The target was a methyltransferase from Nitratidesulfovibrio sp. HK-II.

Target sequence: MGEDDDRFISIGDLCVRMLREAMPVSALGMVLDIGCGYGRLAHALLRDKGFTGRYYGLDILPQQIAWCQEHLGQDGRAHFRHLDLHNARYNPAGKYTVKDLDFSAMPRMDAVTFYSVFTHMYEADIRAYLQLAAPLLRPGGSLLCTAFLLNESSDEGERTGTTRYPMPHRLNAHARYFNAEDPLHAIGYAESAFLGLIGECGLRVDKVVPGSWCGRPVDGPFDPYQDMIIARRKD

Starting nanobody (VHH), numbered sequentially along the chain: DVQLVESGGGLVQPGGSLRLSCAASESSISDEDMAWYRQGPGEQRELVAVIFTDGDKDYADSVKGRFTISRDNAKNMVYLLMSNLRPEDTAVYYCNRFLAGPWGQGTQVTVSS

In silico complex, binder last:
């Protein structure tokens, strides 16, 4: 109860801290949390006095959604939905793909979030999610995602043995991964290629905050651990 | 796969009530999150209400307190009870699975004095 609960709470608090880089919590009227897991962001938002908005959490793992519905779903501000989407690692029997989803009638979102989601995905799926998410944003809304961005600092961490996730295995020109037997355990993308992908999907990168995952020193106001990217619709 | 037919629309005076029905066939909706949407003249289609498989519900702010979504899984039906209707509620109303297309013909609701 203690250590696992403390980690869950602290990760949720970190997720809210990241969102504050995009906008104040009081401006989060509509939040879509893709890959919500056990609801760490929802739990932190529901405890924040400034949050008066509405939250939708989506995940492909039905047990995690059932837990969220039971423990967090009594608050009328938060709603959780299981998406039976195919994913080779997490849901190989899934019926649907991202292209089968139709979000066109949803209210526009102040924030669409992908916390520790793209670190488990191939480029084609990342592109599909970005293409789905970009038109959901209202003017002034933000997409927030985390990733393992490969750059000079991550290369240094591999050379010095200080990285938590060395990426010795090459998937292609722009992607590397940690575990030879399980590429979707942790995938990193060349920084310029990943930010370019975001740009190709109708978004403009607004902010990148490097994290400490690769052994880099913490220079900024906080450590997102994974690299944090905030993007907005192109206007 | 699942076939959805909306009914129950019509002309009603402001302050009146209507009950819309969504009859599902070909497949059960008991394991599906179901929703009502609407599209007013010259407007984009918008979510009105959703009912999740666990019974949780959510409503657009414009209808909260006035509309009630419900389901009867044994009859394979979804309902929208609309109360205290306003001219702004005039629209074609559609039933569908939450976050899914394609769309049927819908049912017209017109609120006029």
């Amino acid at each position: 109860m203690g250590e696992d609960d403390d980690r869950f709470i602290s990760i949720g608090d970190l997720c809210v801290r990241m969102l504050r880089e995009a906008m104040p919590v009081s401006a989060l009227g509509m939040v879509l949390d893709i890959g919500c897991g056990y609801g760490r962001l929802a739990h932190a938002l529901l405890r924040d006095k400034g949050f008066t908005g509405r939250y939708y959490g989506l995940d492909i793992l039905p047990q995690q959604i059932a837990w969220c519905q039971e423990h967090l779903g009594q608050d009328g501000r938060a709603h959780f939905r299981h998406l039976d989407l195919h994913n080779a690692r997490y849901n190989p029997a899934g019926k649907y793909t991202v292209k089968d989803l139709d979000f066109s009638a949803m209210p526009r979102m102040d924030a669409v979030t992908f916390y520790s989601v793209f670190t488990h995905m191939y480029e084609a799926d990342i592109r599909a999610y970005l293409q789905l998410a970009a038109p959901l944003l209202r003017p002034g809304g933000s997409l927030l995602c985390t990733a393992f961005l490969l750059n000079e600092s991550s290369d240094e961490g591999e050379r010095t043995g200080t990285t938590r996730y060395p990426m010795p295995h090459r998937l292609n020109a722009h992607a590397r991964y940690f575990n030879a037997e399980d590429p979707l355990h942790a995938i990193g993308y060349a920084e310029s290629a990943f930010l370019g992908l975001i740009g190709e999907c109708g978004l403009r990168v607004d902010k990148v905050v490097p994290g400490s995952w690769c052994g880099r020193p913490v220079d900024g106001p906080f450590d997102p651990y994974q690299d944090m990217i905030i993007a907005r619709r192109k206007d | 796969d699942v076939q959805l037919v909306e009914s129950g629309g019509g002309l009603v005076q402001p302050g009146g009530s209507l009950r819309l029905s969504c009859a599902a066939s070909e497949s059960s909706i008991s394991d599906e999150d179901m929703a009502w949407y609407r599209q007013g003249p010259g407007e984009q289609r918008e979510l009105v209400a959703v009912i999740f498989t666990d019974g949780d519900k959510d409503y657009a702010d414009s209808v909260k307190g006035r509309f009630t979504i419900s389901r009867d899984n044994a009859k394979n039906m979804v309902y929208l009870l609309m109360s205290n209707l306003r001219p702004e509620d005039t629209a074609v109303y559609y039933c569908n699975r939450f976050l899914a297309g394609p769309w049927g013909q819908g049912t017209q609701v017109t609120v006029s004095s």

All structures and binding outcomes described here were predicted by computation, and none was measured.

The first design made two replacements in the binder, D33→E in CDR1 and F98→Y in CDR3. D33 lay against target R81 and formed a salt bridge with it, while F98 rested on target Y56, R81 and M106 and hydrogen-bonded to R81 through the backbone. Introduced into the binder, the pair gave a predicted affinity that was compromised, and the starting sequence remained the running best. The variant could not be placed reliably on the target. A longer acid may have misaligned the salt bridge, or the added hydroxyl may have suited the ring's surroundings poorly, but the two effects could not be separated.

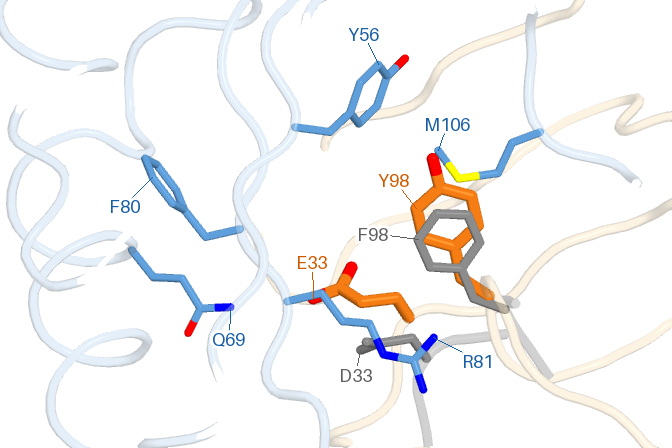
Binder replacements D33→E and F98→Y, with old side chains in gray, new ones in orange, and target Y56, Q69, F80, R81 and M106 in blue. These views use one predicted model apiece and draw its polar contacts as dashes; only those that persist from model to model count as bonds in the text.

The next design made V50→H in CDR2, where the valine only grazed target Y56. On this prediction, the replacement would make binding weaker, and it was not kept. No dependable model of the complex emerged. Histidine is larger and more polar than valine, so it may have crowded the neighbouring contacts or buried polar atoms without a partner.

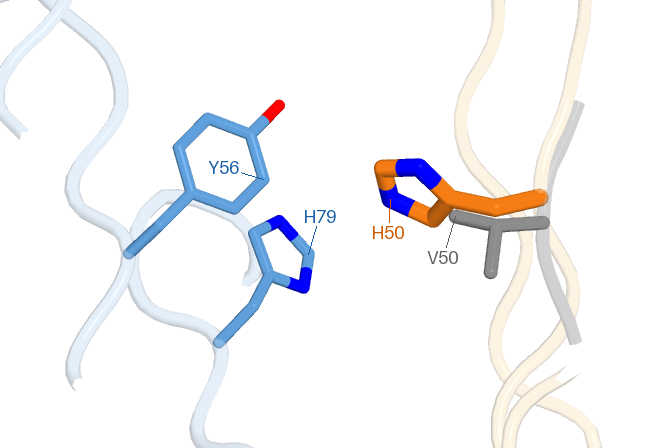
Binder replacement V50→H, with target Y56 and H79.

The replacement S28→T added a methyl group to a CDR1 residue that had no consistent contact with the target. Once it was in the sequence, computed affinity was essentially unchanged, and the running best kept its serine. The threonine also stayed clear of the target, which probably explained why so small a change mattered little.

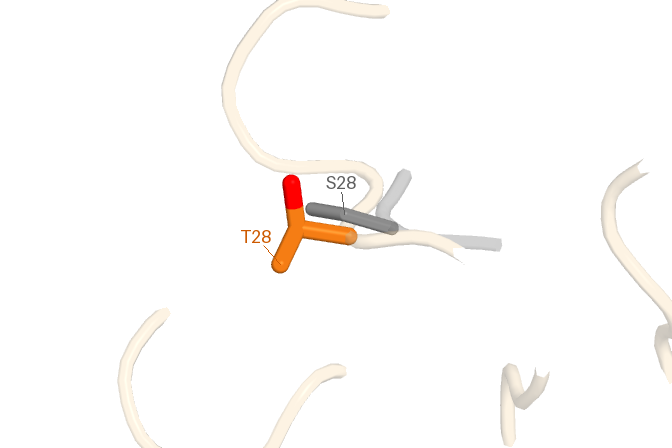
Binder replacement S28→T, with no target residue near enough to be drawn.

In CDR3, F98→W enlarged the ring that lay against target Y56, R81 and M106. The variant's modelled grip was about as tight as before, and F98 was retained. Tryptophan kept those packing partners and also reached target L58. However, the backbone hydrogen bond to target R81 disappeared, as did the one between binder Y59 and target R54. The site appeared to have room for a larger aromatic group, with the extra packing perhaps offset by the lost hydrogen bonds.

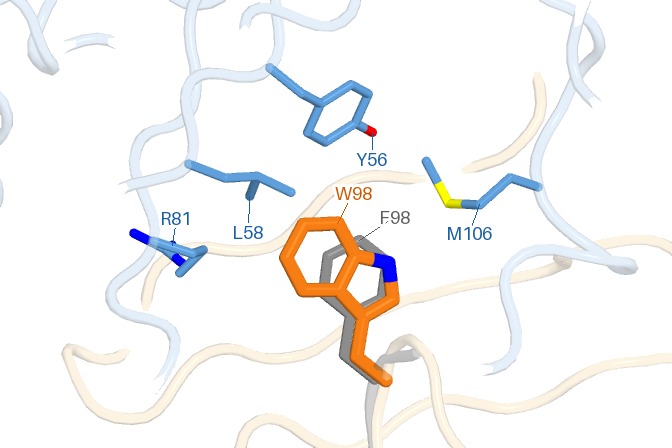
Binder replacement F98→W, with target Y56, L58, R81 and M106.

The replacement E32→D shortened an acidic CDR1 side chain that made no lasting contact with the target. Carrying it, the binder was predicted to attach with about equal firmness, so the running best did not change. The aspartate found no partner either. Keeping the same charge at a position outside the contact surface presumably left the interface undisturbed.

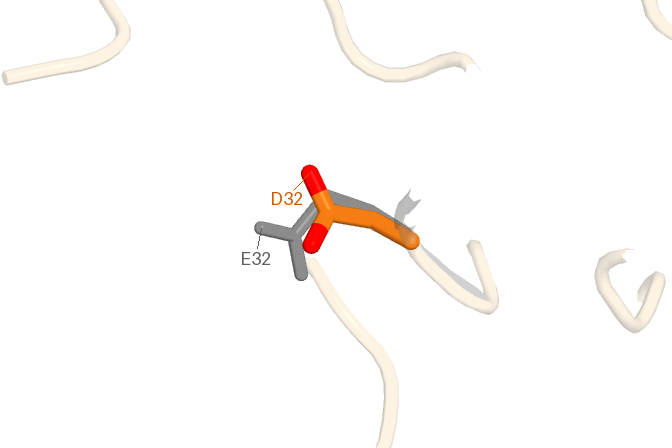
Binder replacement E32→D, with no target residue near enough to be drawn.

In CDR2, D58→S altered a residue that formed a salt bridge with target R54, hydrogen-bonded to target Y56 and leaned on target H79. Introduced into the binder, the serine compromised the predicted affinity and was set aside. The prediction did not settle on a trustworthy bound arrangement. Serine can form hydrogen bonds, but it is shorter than aspartate and uncharged, so it probably could not stand in for a carboxylate that engaged both the arginine and the tyrosine.

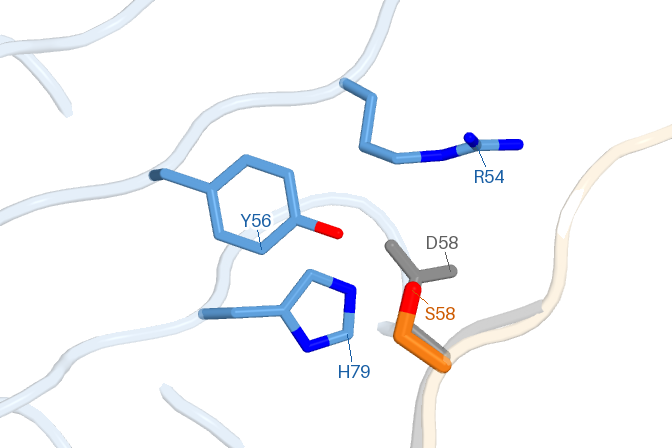
Binder replacement D58→S, overlaid on the earlier design's pose, with target R54, Y56 and H79.

The next design combined E32→D in CDR1 with A100→L in CDR3. E32 had no regular partner on the target, and A100 only brushed target D102. On this prediction, the pair would make binding stronger, and the design became the running best, with both replacements carried forward. D32 remained out of contact, whereas L100 settled against target Y96, D100 and L101. Elsewhere, binder R45 came to rest on target A105, and binder R97 approached the like charge of target K95, a potentially unfavorable pairing. Since E32→D alone had made little difference, the leucine was the likely source of the gain, covering surface that the methyl group of alanine could not reach.

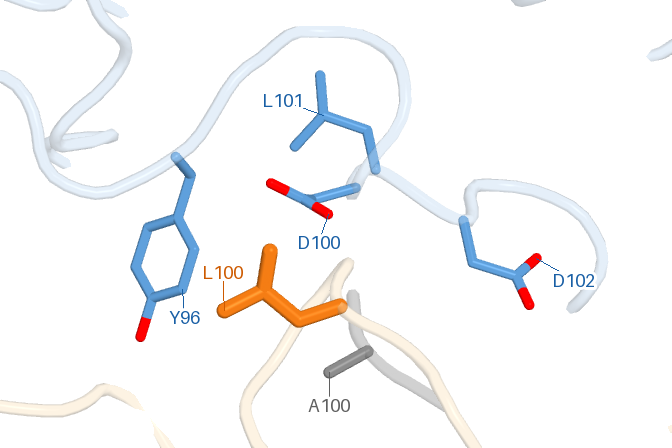
Binder replacement A100→L, with target Y96, D100, L101 and D102.

Two CDR2 replacements, D56→S and D58→L, were then made together. In the running best, binder D56 hydrogen-bonded to target H79. Binder D58 lay against target R54 and H79, with a salt bridge to R54 and hydrogen bonds to target Y56 and H79. Once both replacements were in the sequence, expected affinity was lower, and neither was kept. The variant's position on the target was too uncertain for contacts to be read. Removing acids from this polar network was a plausible cause, consistent with D58→S, although the share due to D56→S remained unknown.

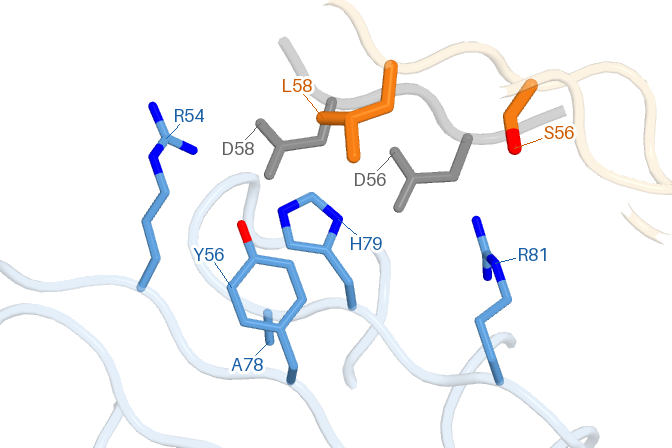
Binder replacements D56→S and D58→L, with target R54, Y56, A78, H79 and R81.

In CDR3, L99→F changed a residue whose side chain touched target L58, F103 and M106 and whose backbone hydrogen-bonded to that of target D102. The variant's predicted grip was tighter than before, and it became the running best. Phenylalanine preserved those interactions and extended to target R81 and L83. The surrounding contacts also shifted: binder L47 met target M106, binder F52 met target F80, and binder L100 exchanged target L101 for L83. The broad ring probably filled this largely hydrophobic patch more completely than leucine had.

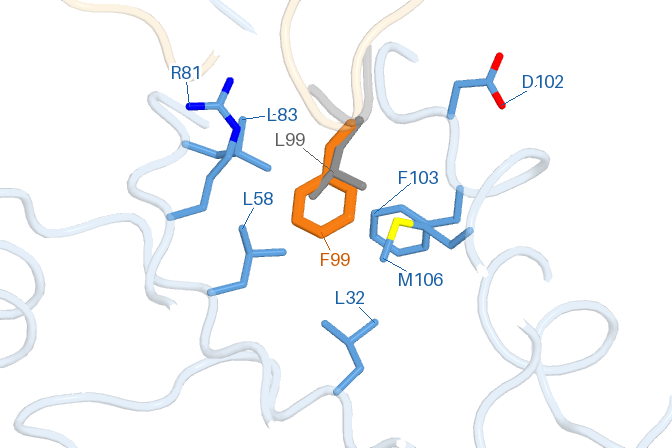
Binder replacement L99→F, with target L32, L58, R81, L83, D102, F103 and M106.

The replacement K57→L removed a positive charge from CDR2, at a residue that made only glancing contact with target H79. Carrying it, the binder was expected to attach more firmly, and this design became the running best. Leucine touched H79 just as lightly, and the only new contact was the packing of neighbouring binder D58 against target Y56. The contacts offered little explanation, though loss of the lysine may have helped the adjacent acids engage the target.

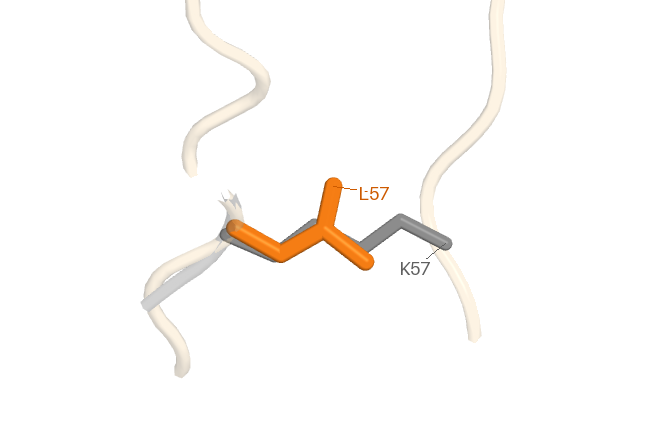
Binder replacement K57→L, with no target residue near enough to be drawn.

In CDR3, L100→I exchanged leucine for its isomer. In the running best, that leucine lay against target L83, Y96, D100 and L101. Introduced into the binder, isoleucine gave a computed affinity that was severely compromised, and L100 stayed. Of those partners, the new side chain kept only Y96. Binder L47, F52 and F99 also lost their respective contacts with target M106, F80 and L83. Because the isomers are alike in size and hydrophobicity, shape was the likely cause: branching next to the backbone may have spoiled the fit and shifted the loop.

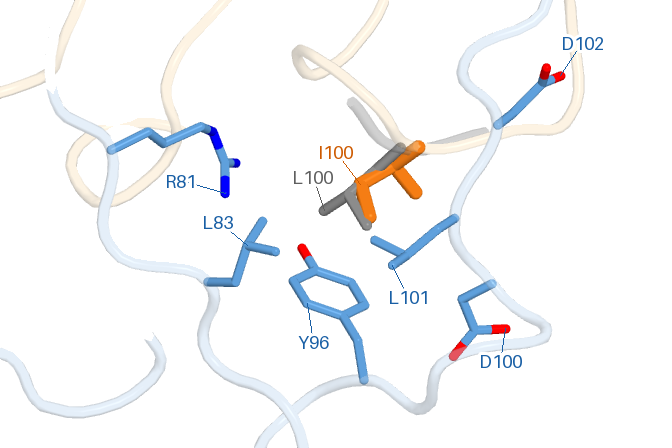
Binder replacement L100→I, with target R81, L83, Y96, D100, L101 and D102.

The replacement F98→V put a small, branched side chain in place of the CDR3 ring that rested on target Y56, R81 and M106. On this prediction, it would make binding much weaker, and the running best stood. No reliable binding geometry was found. Valine probably could not span the surface that both phenylalanine and tryptophan had covered, and it offered no flat face to the target's tyrosine and arginine.

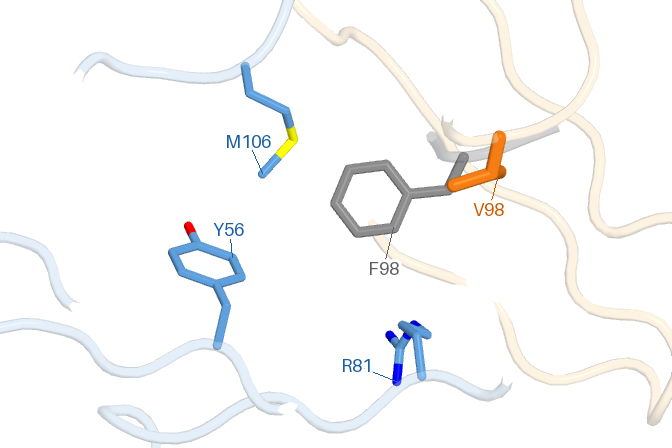
Binder replacement F98→V, with target Y56, R81 and M106.

The next design made L100→Y in CDR3, where the leucine nestled among target L83, Y96, D100 and L101. Once tyrosine was in the sequence, predicted affinity was far lower, and the replacement was dropped. The complex was too uncertain to show new contacts. A long, rigid ring with a polar tip may have been unable to fit where leucine did. Together with the alanine and isoleucine results, this suggested a site selective for both size and shape.

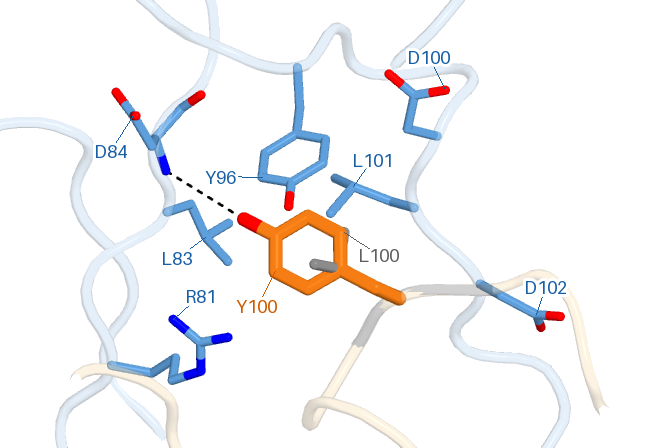
Binder replacement L100→Y, with target R81, L83, D84, Y96, D100, L101 and D102.

In CDR2, D58→A substituted a methyl side chain for the aspartate that paired with target R54 and both touched and hydrogen-bonded to target Y56 and H79. The variant's modelled grip was far looser than before, so D58 was retained. The binder had no convincing placement on the target. Alanine's side chain offers neither charge nor hydrogen bonding, and the result, like that for serine, pointed to the carboxylate as the important feature.

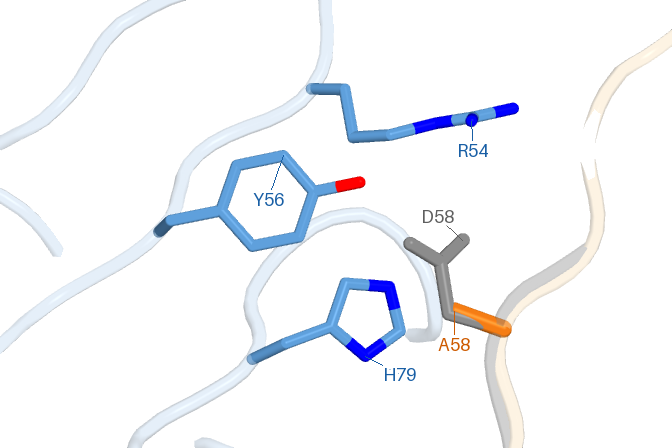
Binder replacement D58→A, overlaid on the earlier design's pose, with target R54, Y56 and H79.

In CDR1, D33→Q placed a longer, neutral amide where the aspartate formed a salt bridge with target R81. Carrying it, the binder was predicted to attach much less firmly, and the running best was unchanged. Glutamine still lay against R81, but a hydrogen bond took the place of the salt bridge. Contact alone therefore seemed insufficient, and the lost charge pairing was the likeliest cause, though the added length may also have mattered.

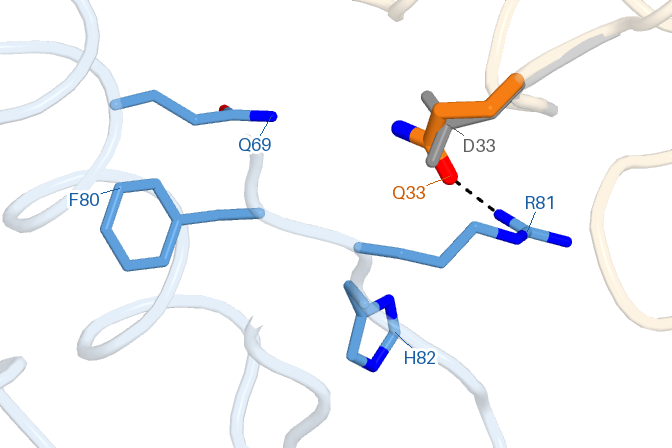
Binder replacement D33→Q, with target Q69, F80, R81 and H82.

The best design overall carried E32→D, K57→L, L99→F and A100→L. It was predicted to bind far better than the starting nanobody, and its interface was modelled with moderate confidence.

Final sequence: DVQLVESGGGLVQPGGSLRLSCAASESSISDDDMAWYRQGPGEQRELVAVIFTDGDLDYADSVKGRFTISRDNAKNMVYLLMSNLRPEDTAVYYCNRFFLGPWGQGTQVTVSS

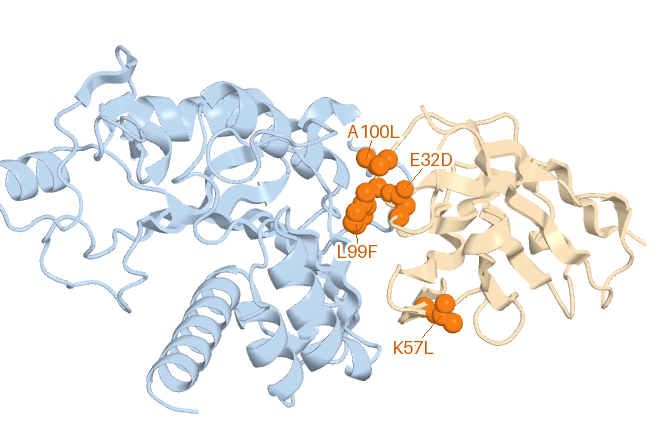
The whole final complex, with the target in pale blue, the binder in pale orange and the side chains that differ from the start as orange spheres.

Taken together, the predictions favored a binder with a closely fitted hydrophobic stretch in CDR3. At binder position 98 they favored an aromatic ring against target Y56, R81 and M106, with phenylalanine and tryptophan about equal; tyrosine appeared only in a double replacement that fared worse. At position 99 they preferred phenylalanine to leucine against target L83, F103 and M106. At position 100 they preferred leucine, which reached target L83, Y96, D100 and L101.

Alongside this packing, the predictions favored aspartates facing the target's arginines: binder D33 with target R81, and binder D58 with target R54 and the nearby Y56 and H79. Leucine was preferred to lysine at binder position 57, for uncertain reasons, while conservative changes at positions 28 and 32 mattered little. Other modelled contacts, including binder Y37 and L47 with target A105 and binder D61 with target R54, were never tested by replacement. The changes to avoid, on these predictions, were removing the acid at binder position 33 or 58, placing histidine at 50, shrinking the ring at 98 to valine, and exchanging the leucine at 100 for isoleucine or tyrosine.